# Nanobody design against a DUF6265 protein

The target is a DUF6265 domain-containing protein from unclassified Ignavibacteria.

Target sequence: MKVIVLLTLSLLNILMNAQTDIKNFDMRSFHYLEGKWIIEGSDKNIHEEWKKENETLLTSVSFYVKNGDTTNTETISLEKIGDDIFYIPIVEHNQGHVRFKLTSLIENKAVFENPGHDFPTKIVYEKINNDSLNASIEGMIKGKLKVIDYPFRRVK

Starting nanobody, numbered sequentially along the chain: QVQLQESGGGLVQPGGSLRLSCAASGSIFNFFFMGWYRQAPGKQRELVAAITSGGSTDYADSVKGRFTISRDNAKNTVYLQMNSLKPEDTAVYYCTAGGLKGWFAYWGQGTQVTVSS

This is the structural model for those sequences.
């Protein structure tokens, strides 16, 4: 909770101290994602596999495995477009892509937002260490805040 | 390109039934999430029913016991069986589908349901 307030206060402090770096986001902060990640469940395993395509683009596929059968669930692009970094699930509705803009990257926690989206409005990737991350989605459903966590670990 | 196509809407008397269908084309994978939203004139759209690839379901309180969502993963199709329809169910019904984290990523064009009193 205080992080958002501290971020806005931190921005004010940067202006007061003349230390502002207006180009704060670097794709290299996301290079750790490359590789294979898993959540082991009692019924099925959830996988997310990231690939660095080039200096401005990482892509991933998500899928689950149950009884040896693989079901793909999501394809994702993490892409630098101009000065901004976007988290883009592949979307064909209304001839446009639904995308989430990186708005914060502090202490290994990246926050991507789209306040106009029904759900989620926020996607978060937090690097715990080189072999663990927590991805989460959040937003309002039926007037209540809903948060869903995806605690991935790296597959060796 | 992924496309969602709804069918089964129409005009029905109060107490009647309709079955909506939504087929997804252009995708080589099953959606984790499929569901139905509706929007009545002058109102914000609302989630009606949702179903995961594993069969877990959720419903708006206003439709519980009257509506049943189901899906056929082999056909990439979601269904909404609507029973005991009321005039307040009148709306455009939209099919939606998405991935594990990108819920509601794809939307259909909508199908009109009118419950005439």
């Amino acid at each position: 909770m205080k992080v958002i307030v501290l971020l806005t206060l931190s921005l004010l402090n940067i202006l007061m101290n003349a230390q502002t770096d207006i180009k704060n986001f670097d794709m290299r902060s996301f290079h750790y994602l490359e590789g294979k990640w898993i959540i082991e469940g009692s019924d099925k395993n959830i996988h997310e596999e990231w690939k660095k395509e080039n200096e401005t683009l990482l892509t991933s596929v998500s899928f689950y495995v149950k009884n040896g059968d693989t079901t793909n669930t999501e394809t994702i692009s993490l892409e630098k477009i101009g000065d901004d970094i976007f988290y883009i699930p592949i979307v064909e509705h209304n001839q446009g892509h639904v995308r989430f803009k990186l708005t914060s990257l502090i202490e290994n926690k990246a926050v991507f937002e789209n306040p106009g989206h029904d759900f989620p409005t926020k996607i978060v990737y937090e690097k715990i260490n080189n072999d663990s991350l927590n991805a989460s989605i959040e937003g309002m459903i039926k007037g209540k805040l809903k948060v869903i966590d995806y605690p991935f670990r790296r597959v060796k | 390109q992924v496309q969602l196509q709804e069918s089964g809407g129409g005009l029905v008397q109060p107490g009647g039934s309709l079955r909506l269908s939504c087929a997804a084309s252009g995708s080589i994978f099953n959606f984790f999430f499929m569901g139905w939203y509706r929007q009545a004139p002058g109102k914000q759209r609302e989630l009606v029913a949702a179903i995961t690839s594993g069969g877990s379901t959720d419903y708006a309180d206003s439709v519980k016991g009257r509506f049943t969502i189901s899906r056929d993963n082999a056909k990439n199709t979601v269904y909404l069986q609507m029973n005991s329809l009321k005039p307040e169910d009148t709306a455009v019904y939209y099919c939606t589908a998405g991935g594990l984290k990108g819920w509601f990523a794809y939307w259909g064009q909508g199908t009109q349901v009118t419950v005439s009193s």

All structures and binding effects described here are computed, and none has been measured.

## 1. W103→F and A105→V

The first mutant pairs W103→F with A105→V in CDR3 and comes out behind the starting design in the prediction. W103 lies against target F119, I137 and I148, while A105 only grazes the target. The smaller ring may fill that hydrophobic patch less well, but the mutant has no reliable pose and neither mutation is tested alone. The start remains the working design.

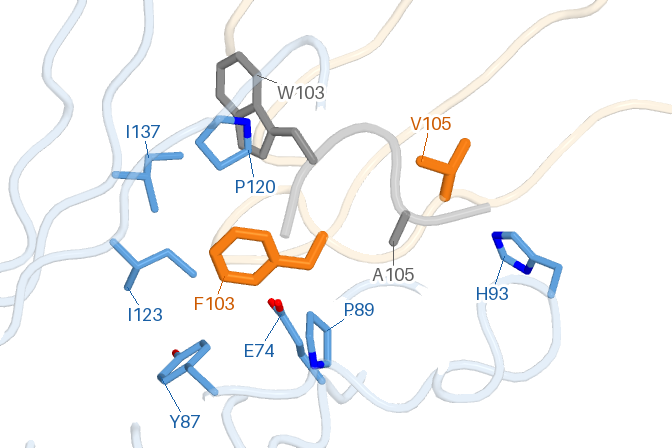
W103→F and A105→V, with old side chains in gray, new ones in orange and target residues, including P89, P120 and I137, in blue. Here and below, any dashes link polar atoms that lie close in one sampled model; a bond that most other predictions lack is treated as absent in the text.

## 2. F29→V and K101→L

Combining F29→V in CDR1 with K101→L in CDR3 gives a predicted loss. F29 touches target N72, while K101 forms salt bridges with target E48 and E74 and rests against Y125, I137 and Y150. Leucine cannot pair with those acids, a plausible cost, although the mutant cannot be placed confidently and F29→V may contribute.

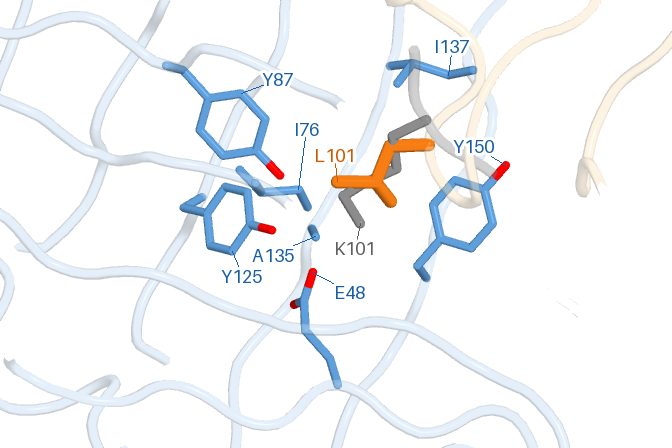
K101→L with target E48, Y125, I137 and Y150.

## 3. F104→A

On its own, F104→A in CDR3 is inferior by the score. The original ring meets target F119, which alanine is probably too short to reach. No dependable model of the mutant complex is available to check this.

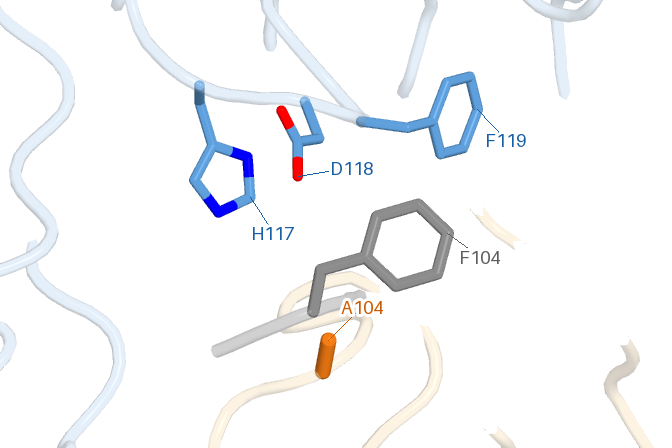
F104→A beside target H117, D118 and F119.

## 4. D58→N and G102→R

Together, D58→N in CDR2 and G102→R in CDR3 are predicted to destabilize the complex. D58 makes a salt bridge with target K142, and the G102 backbone hydrogen-bonds to target E74. The mutant's placement is uncertain, so either the lost charge or crowding by arginine could be responsible.

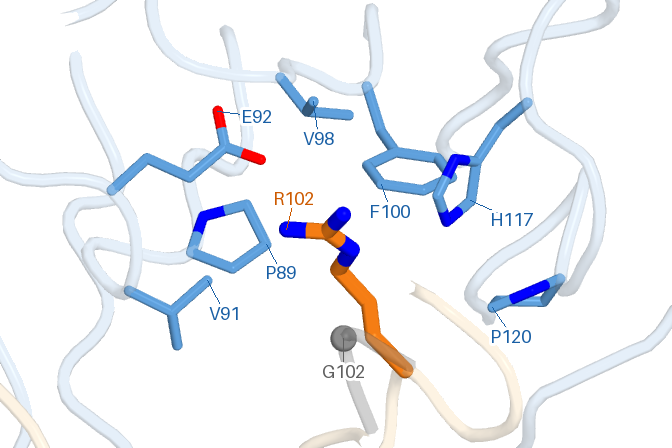
G102→R among target P89, V91, E92 and H117.

## 5. S53→R and G102→A

The mutant with S53→R in CDR2 and G102→A in CDR3 comes out ahead in the prediction and becomes the working design. Where S53 hydrogen-bonds to target Y64, R53 lies along Y64 and T71 and hydrogen-bonds to T71. A102 keeps the backbone bond to target E74 and adds contact with P89, while binder K101 now reaches target Y87. Both mutations plausibly improve packing, and their shares cannot be separated.

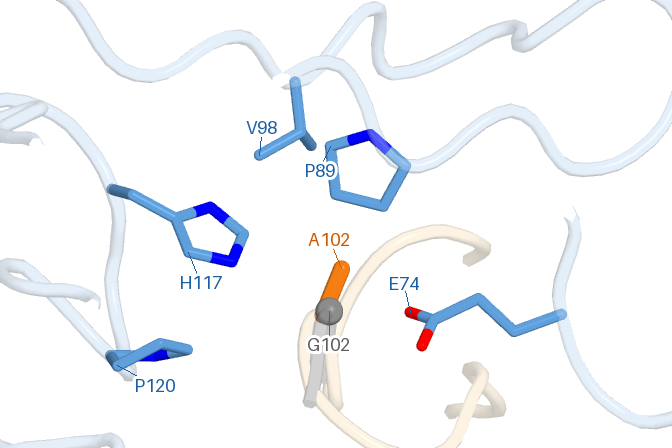
G102→A with target E74, P89 and P120.

## 6. G99→R

Introducing G99→R in CDR3 brings a large predicted loss. Glycine only brushes target T73 and E74, so there is little direct contact to lose. The mutant has no trustworthy pose, but the loop may need glycine's small size or backbone freedom.

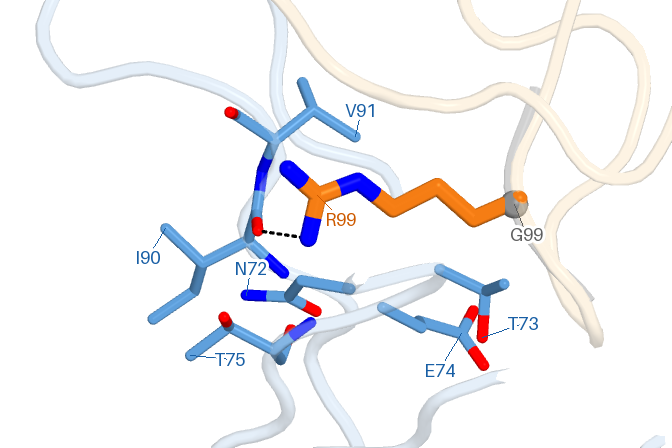
G99→R near target T73, E74 and I90.

## 7. L100→N

With L100→N in CDR3, the design is superior by the score, and the mutation is carried forward. Leucine rests against target I46 and Y150, with a backbone hydrogen bond to Y150. Asparagine retains that bond and the I46 contact, adding a hydrogen bond to target T73 and a backbone bond to E74.

Nearby, binder F29 and F31 gain contact with target I90, while E74 loses its salt bridge to binder K101 and its bond to A102. An amide seems to suit this partly polar strand surface well enough to offset those losses.

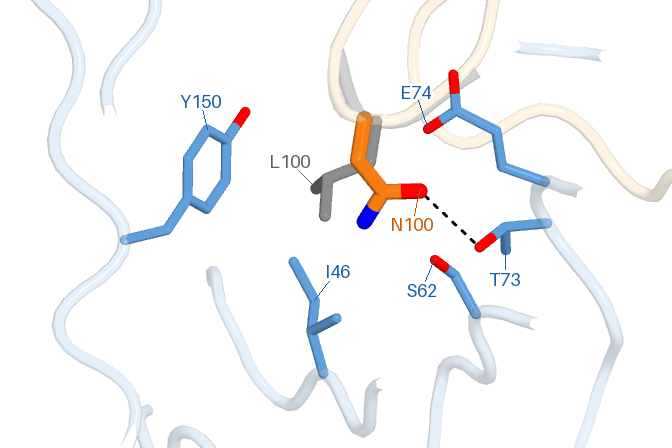
L100→N with target I46, T73, E74 and Y150.

## 8. F29→Q

The CDR1 mutation F29→Q falls far behind the working design in the prediction. By now F29 spans two target segments, N72 to T75 and I90 to E92, whereas glutamine just skims N72. The pose shifts, and binder S27 and I28 lose their contacts with target E92. This suggests that the aromatic ring anchors the surrounding loop.

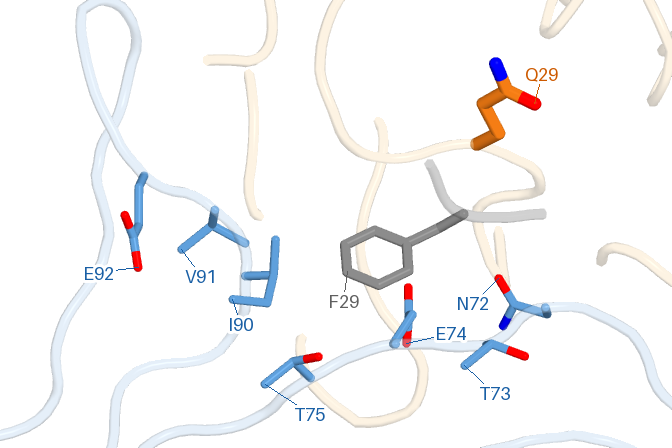
F29→Q with target N72 to T75 and I90 to E92.

## 9. G99→Y

G99→Y in CDR3 is predicted to destabilize the complex greatly. Glycine sits at the edge of contact with target T73, E74 and I90. A tyrosine ring probably does not fit here, though without a reliable pose any clash is an inference.

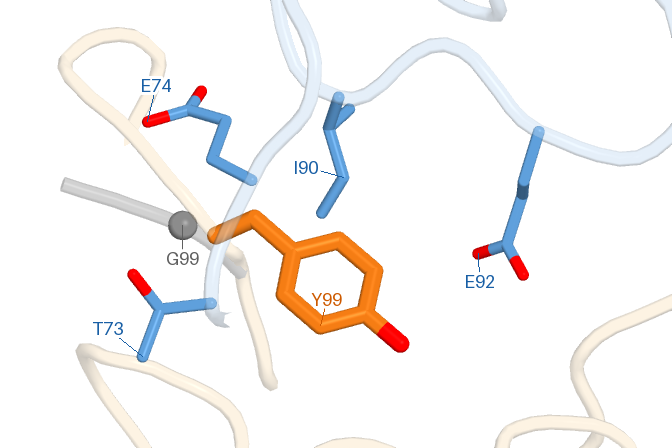
G99→Y laid onto the working design's pose, with target T73, E74, I90 and E92.

## 10. I28→Y and A102→F

Pairing I28→Y in CDR1 with A102→F in CDR3 is far inferior by the score. I28 has packing and a backbone hydrogen bond with target E92, while Y28 touches N72 instead. F102 extends beyond alanine's contact with target P89 to meet target E74, I76, Y87, F100 and I123.

Target E74 also regains its bonds to binder positions 101 and 102, but binder F29 loses N72, T73 and E74. Disruption of CDR1 may outweigh the added CDR3 contacts, and either mutation could cause it.

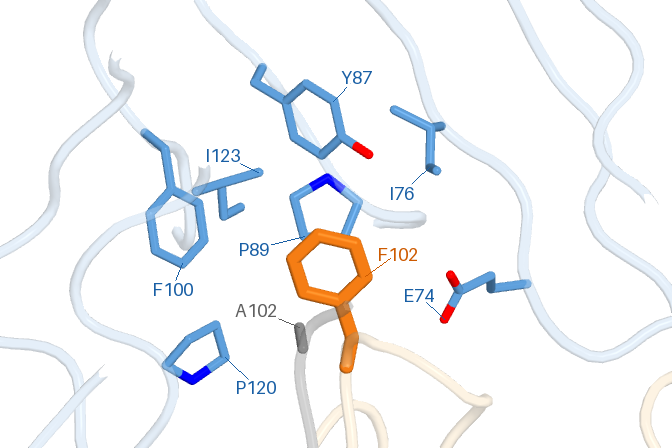
A102→F among target E74, I76, Y87, P89, F100 and I123.

## 11. F104→N

F104→N in CDR3 yields a predicted gain and joins the working design. Phenylalanine leans on target D118 and F119. Asparagine stays against D118 and hydrogen-bonds to the F119 backbone through both its side chain and its own backbone. Binder W103 also gains a hydrogen bond to target Y150, and framework L47 meets target I141.

Since alanine here is a predicted loss in the starting design, the benefit probably comes from the amide's bonding more than from removing the ring.

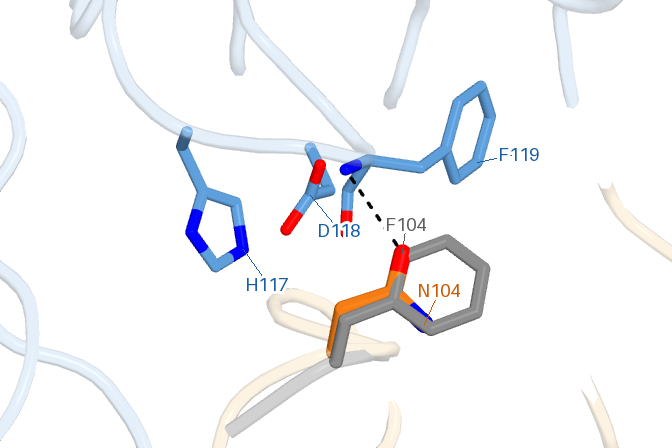
F104→N beside target H117, D118 and F119.

## 12. S27→N

The prediction puts S27→N in CDR1 behind the working design. Serine hydrogen-bonds to target E92, which asparagine scarcely contacts. Binder Y106 also loses its bond to E92, and W103 its bond to target Y150. New packing elsewhere, including binder I28 against target H93, apparently does not compensate.

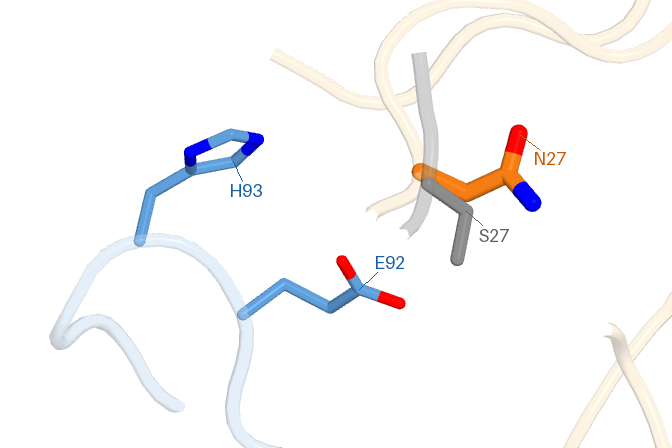
S27→N with target E92 and H93.

## 13. G99→L

A large predicted loss follows G99→L in CDR3. Glycine's light contact with target T73, E74 and I90 gives way to a complex that cannot be modelled confidently. Charged, aromatic and aliphatic replacements all fare similarly, which points to bulk or loop geometry as the likely problem.

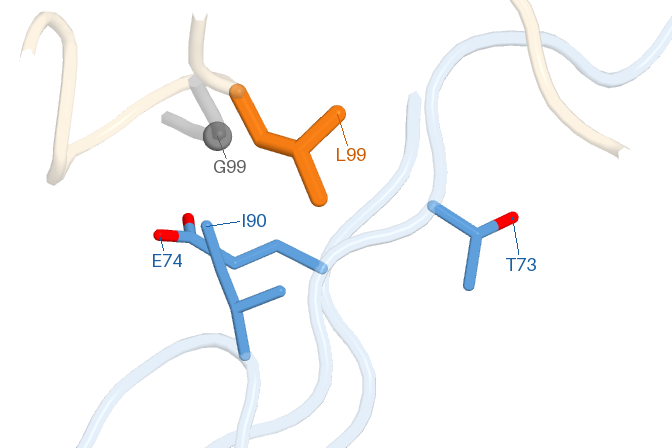
G99→L near target T73, E74 and I90.

## 14. G99→N

At the same position, G99→N is inferior by the score, so glycine stays. Asparagine makes closer contact than glycine with target E74 and I90, and hydrogen-bonds to E74 and the P89 backbone. However, binder F29 loses target T75 and V91, and binder N30 loses its backbone bond with target N72. The new polar bonds may soften the cost of a side chain here without cancelling it.

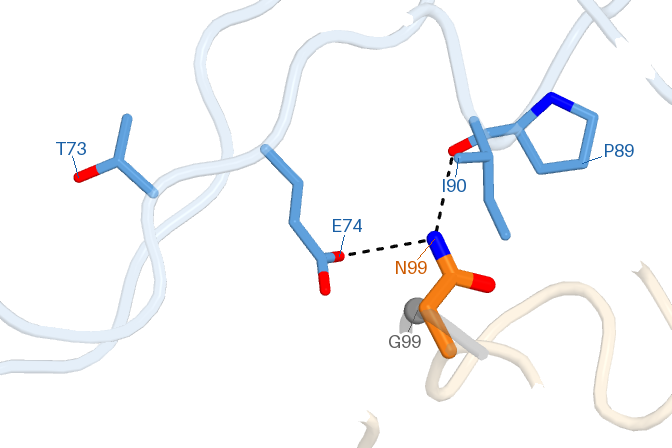
G99→N with target T73, E74, P89 and I90.

## 15. R53→S and K101→R

The CDR2 reversion R53→S, together with K101→R in CDR3, is predicted to destabilize the complex, and neither is kept. S53 makes no lasting contact in place of arginine's with target Y64 and T71. R101 preserves the salt bridge to target E48 and adds a hydrogen bond to Y87, but lacks lysine's contacts with Y125 and I137. CDR1 loses contacts too. Either mutation could account for the result.

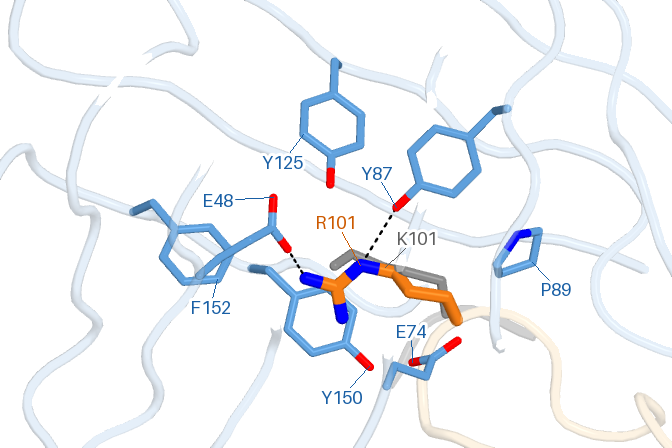
K101→R among target E48, E74, Y87, Y125 and Y150.

## The final design

The best design is mutant 11, which carries S53→R, L100→N, G102→A and F104→N. It comes out far ahead of the start in the prediction, with a confidently modelled interface.

Final sequence: QVQLQESGGGLVQPGGSLRLSCAASGSIFNFFFMGWYRQAPGKQRELVAAITRGGSTDYADSVKGRFTISRDNAKNTVYLQMNSLKPEDTAVYYCTAGGNKAWNAYWGQGTQVTVSS

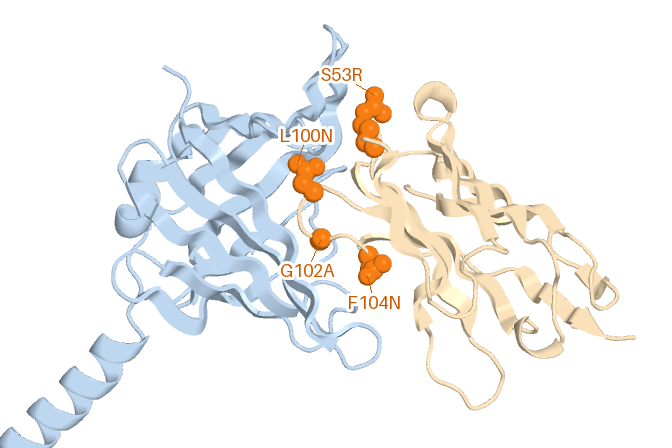
The whole final complex, with the target in pale blue, the binder in pale orange and side chains that differ from the start as orange spheres.

## What this target wants from a binder

In CDR3, the predictions favor asparagine at binder positions 100 and 104, where amides can bond to target T73 and the F119 backbone. Each is supported by a single mutation. Between them, the favored design has K101 pairing with target E48 among tyrosines, a small A102 against target P89, and a large aromatic W103 over target F119, I137 and I148. These residues, like R53 against target Y64 and T71, are tested only in double mutants, so their individual value is less certain.

In CDR1, the predictions favor an aromatic F29 bridging the target segments around T73 and I90, and a short hydrogen-bonding S27 beside target E92.

They disfavor every tested replacement of binder G99, especially the bulky ones, as well as glutamine at 29, asparagine at 27 and alanine at 104. Mutants that add CDR3 contacts while loosening F29 also come out behind, so the predictions favor changes that leave CDR1 seated.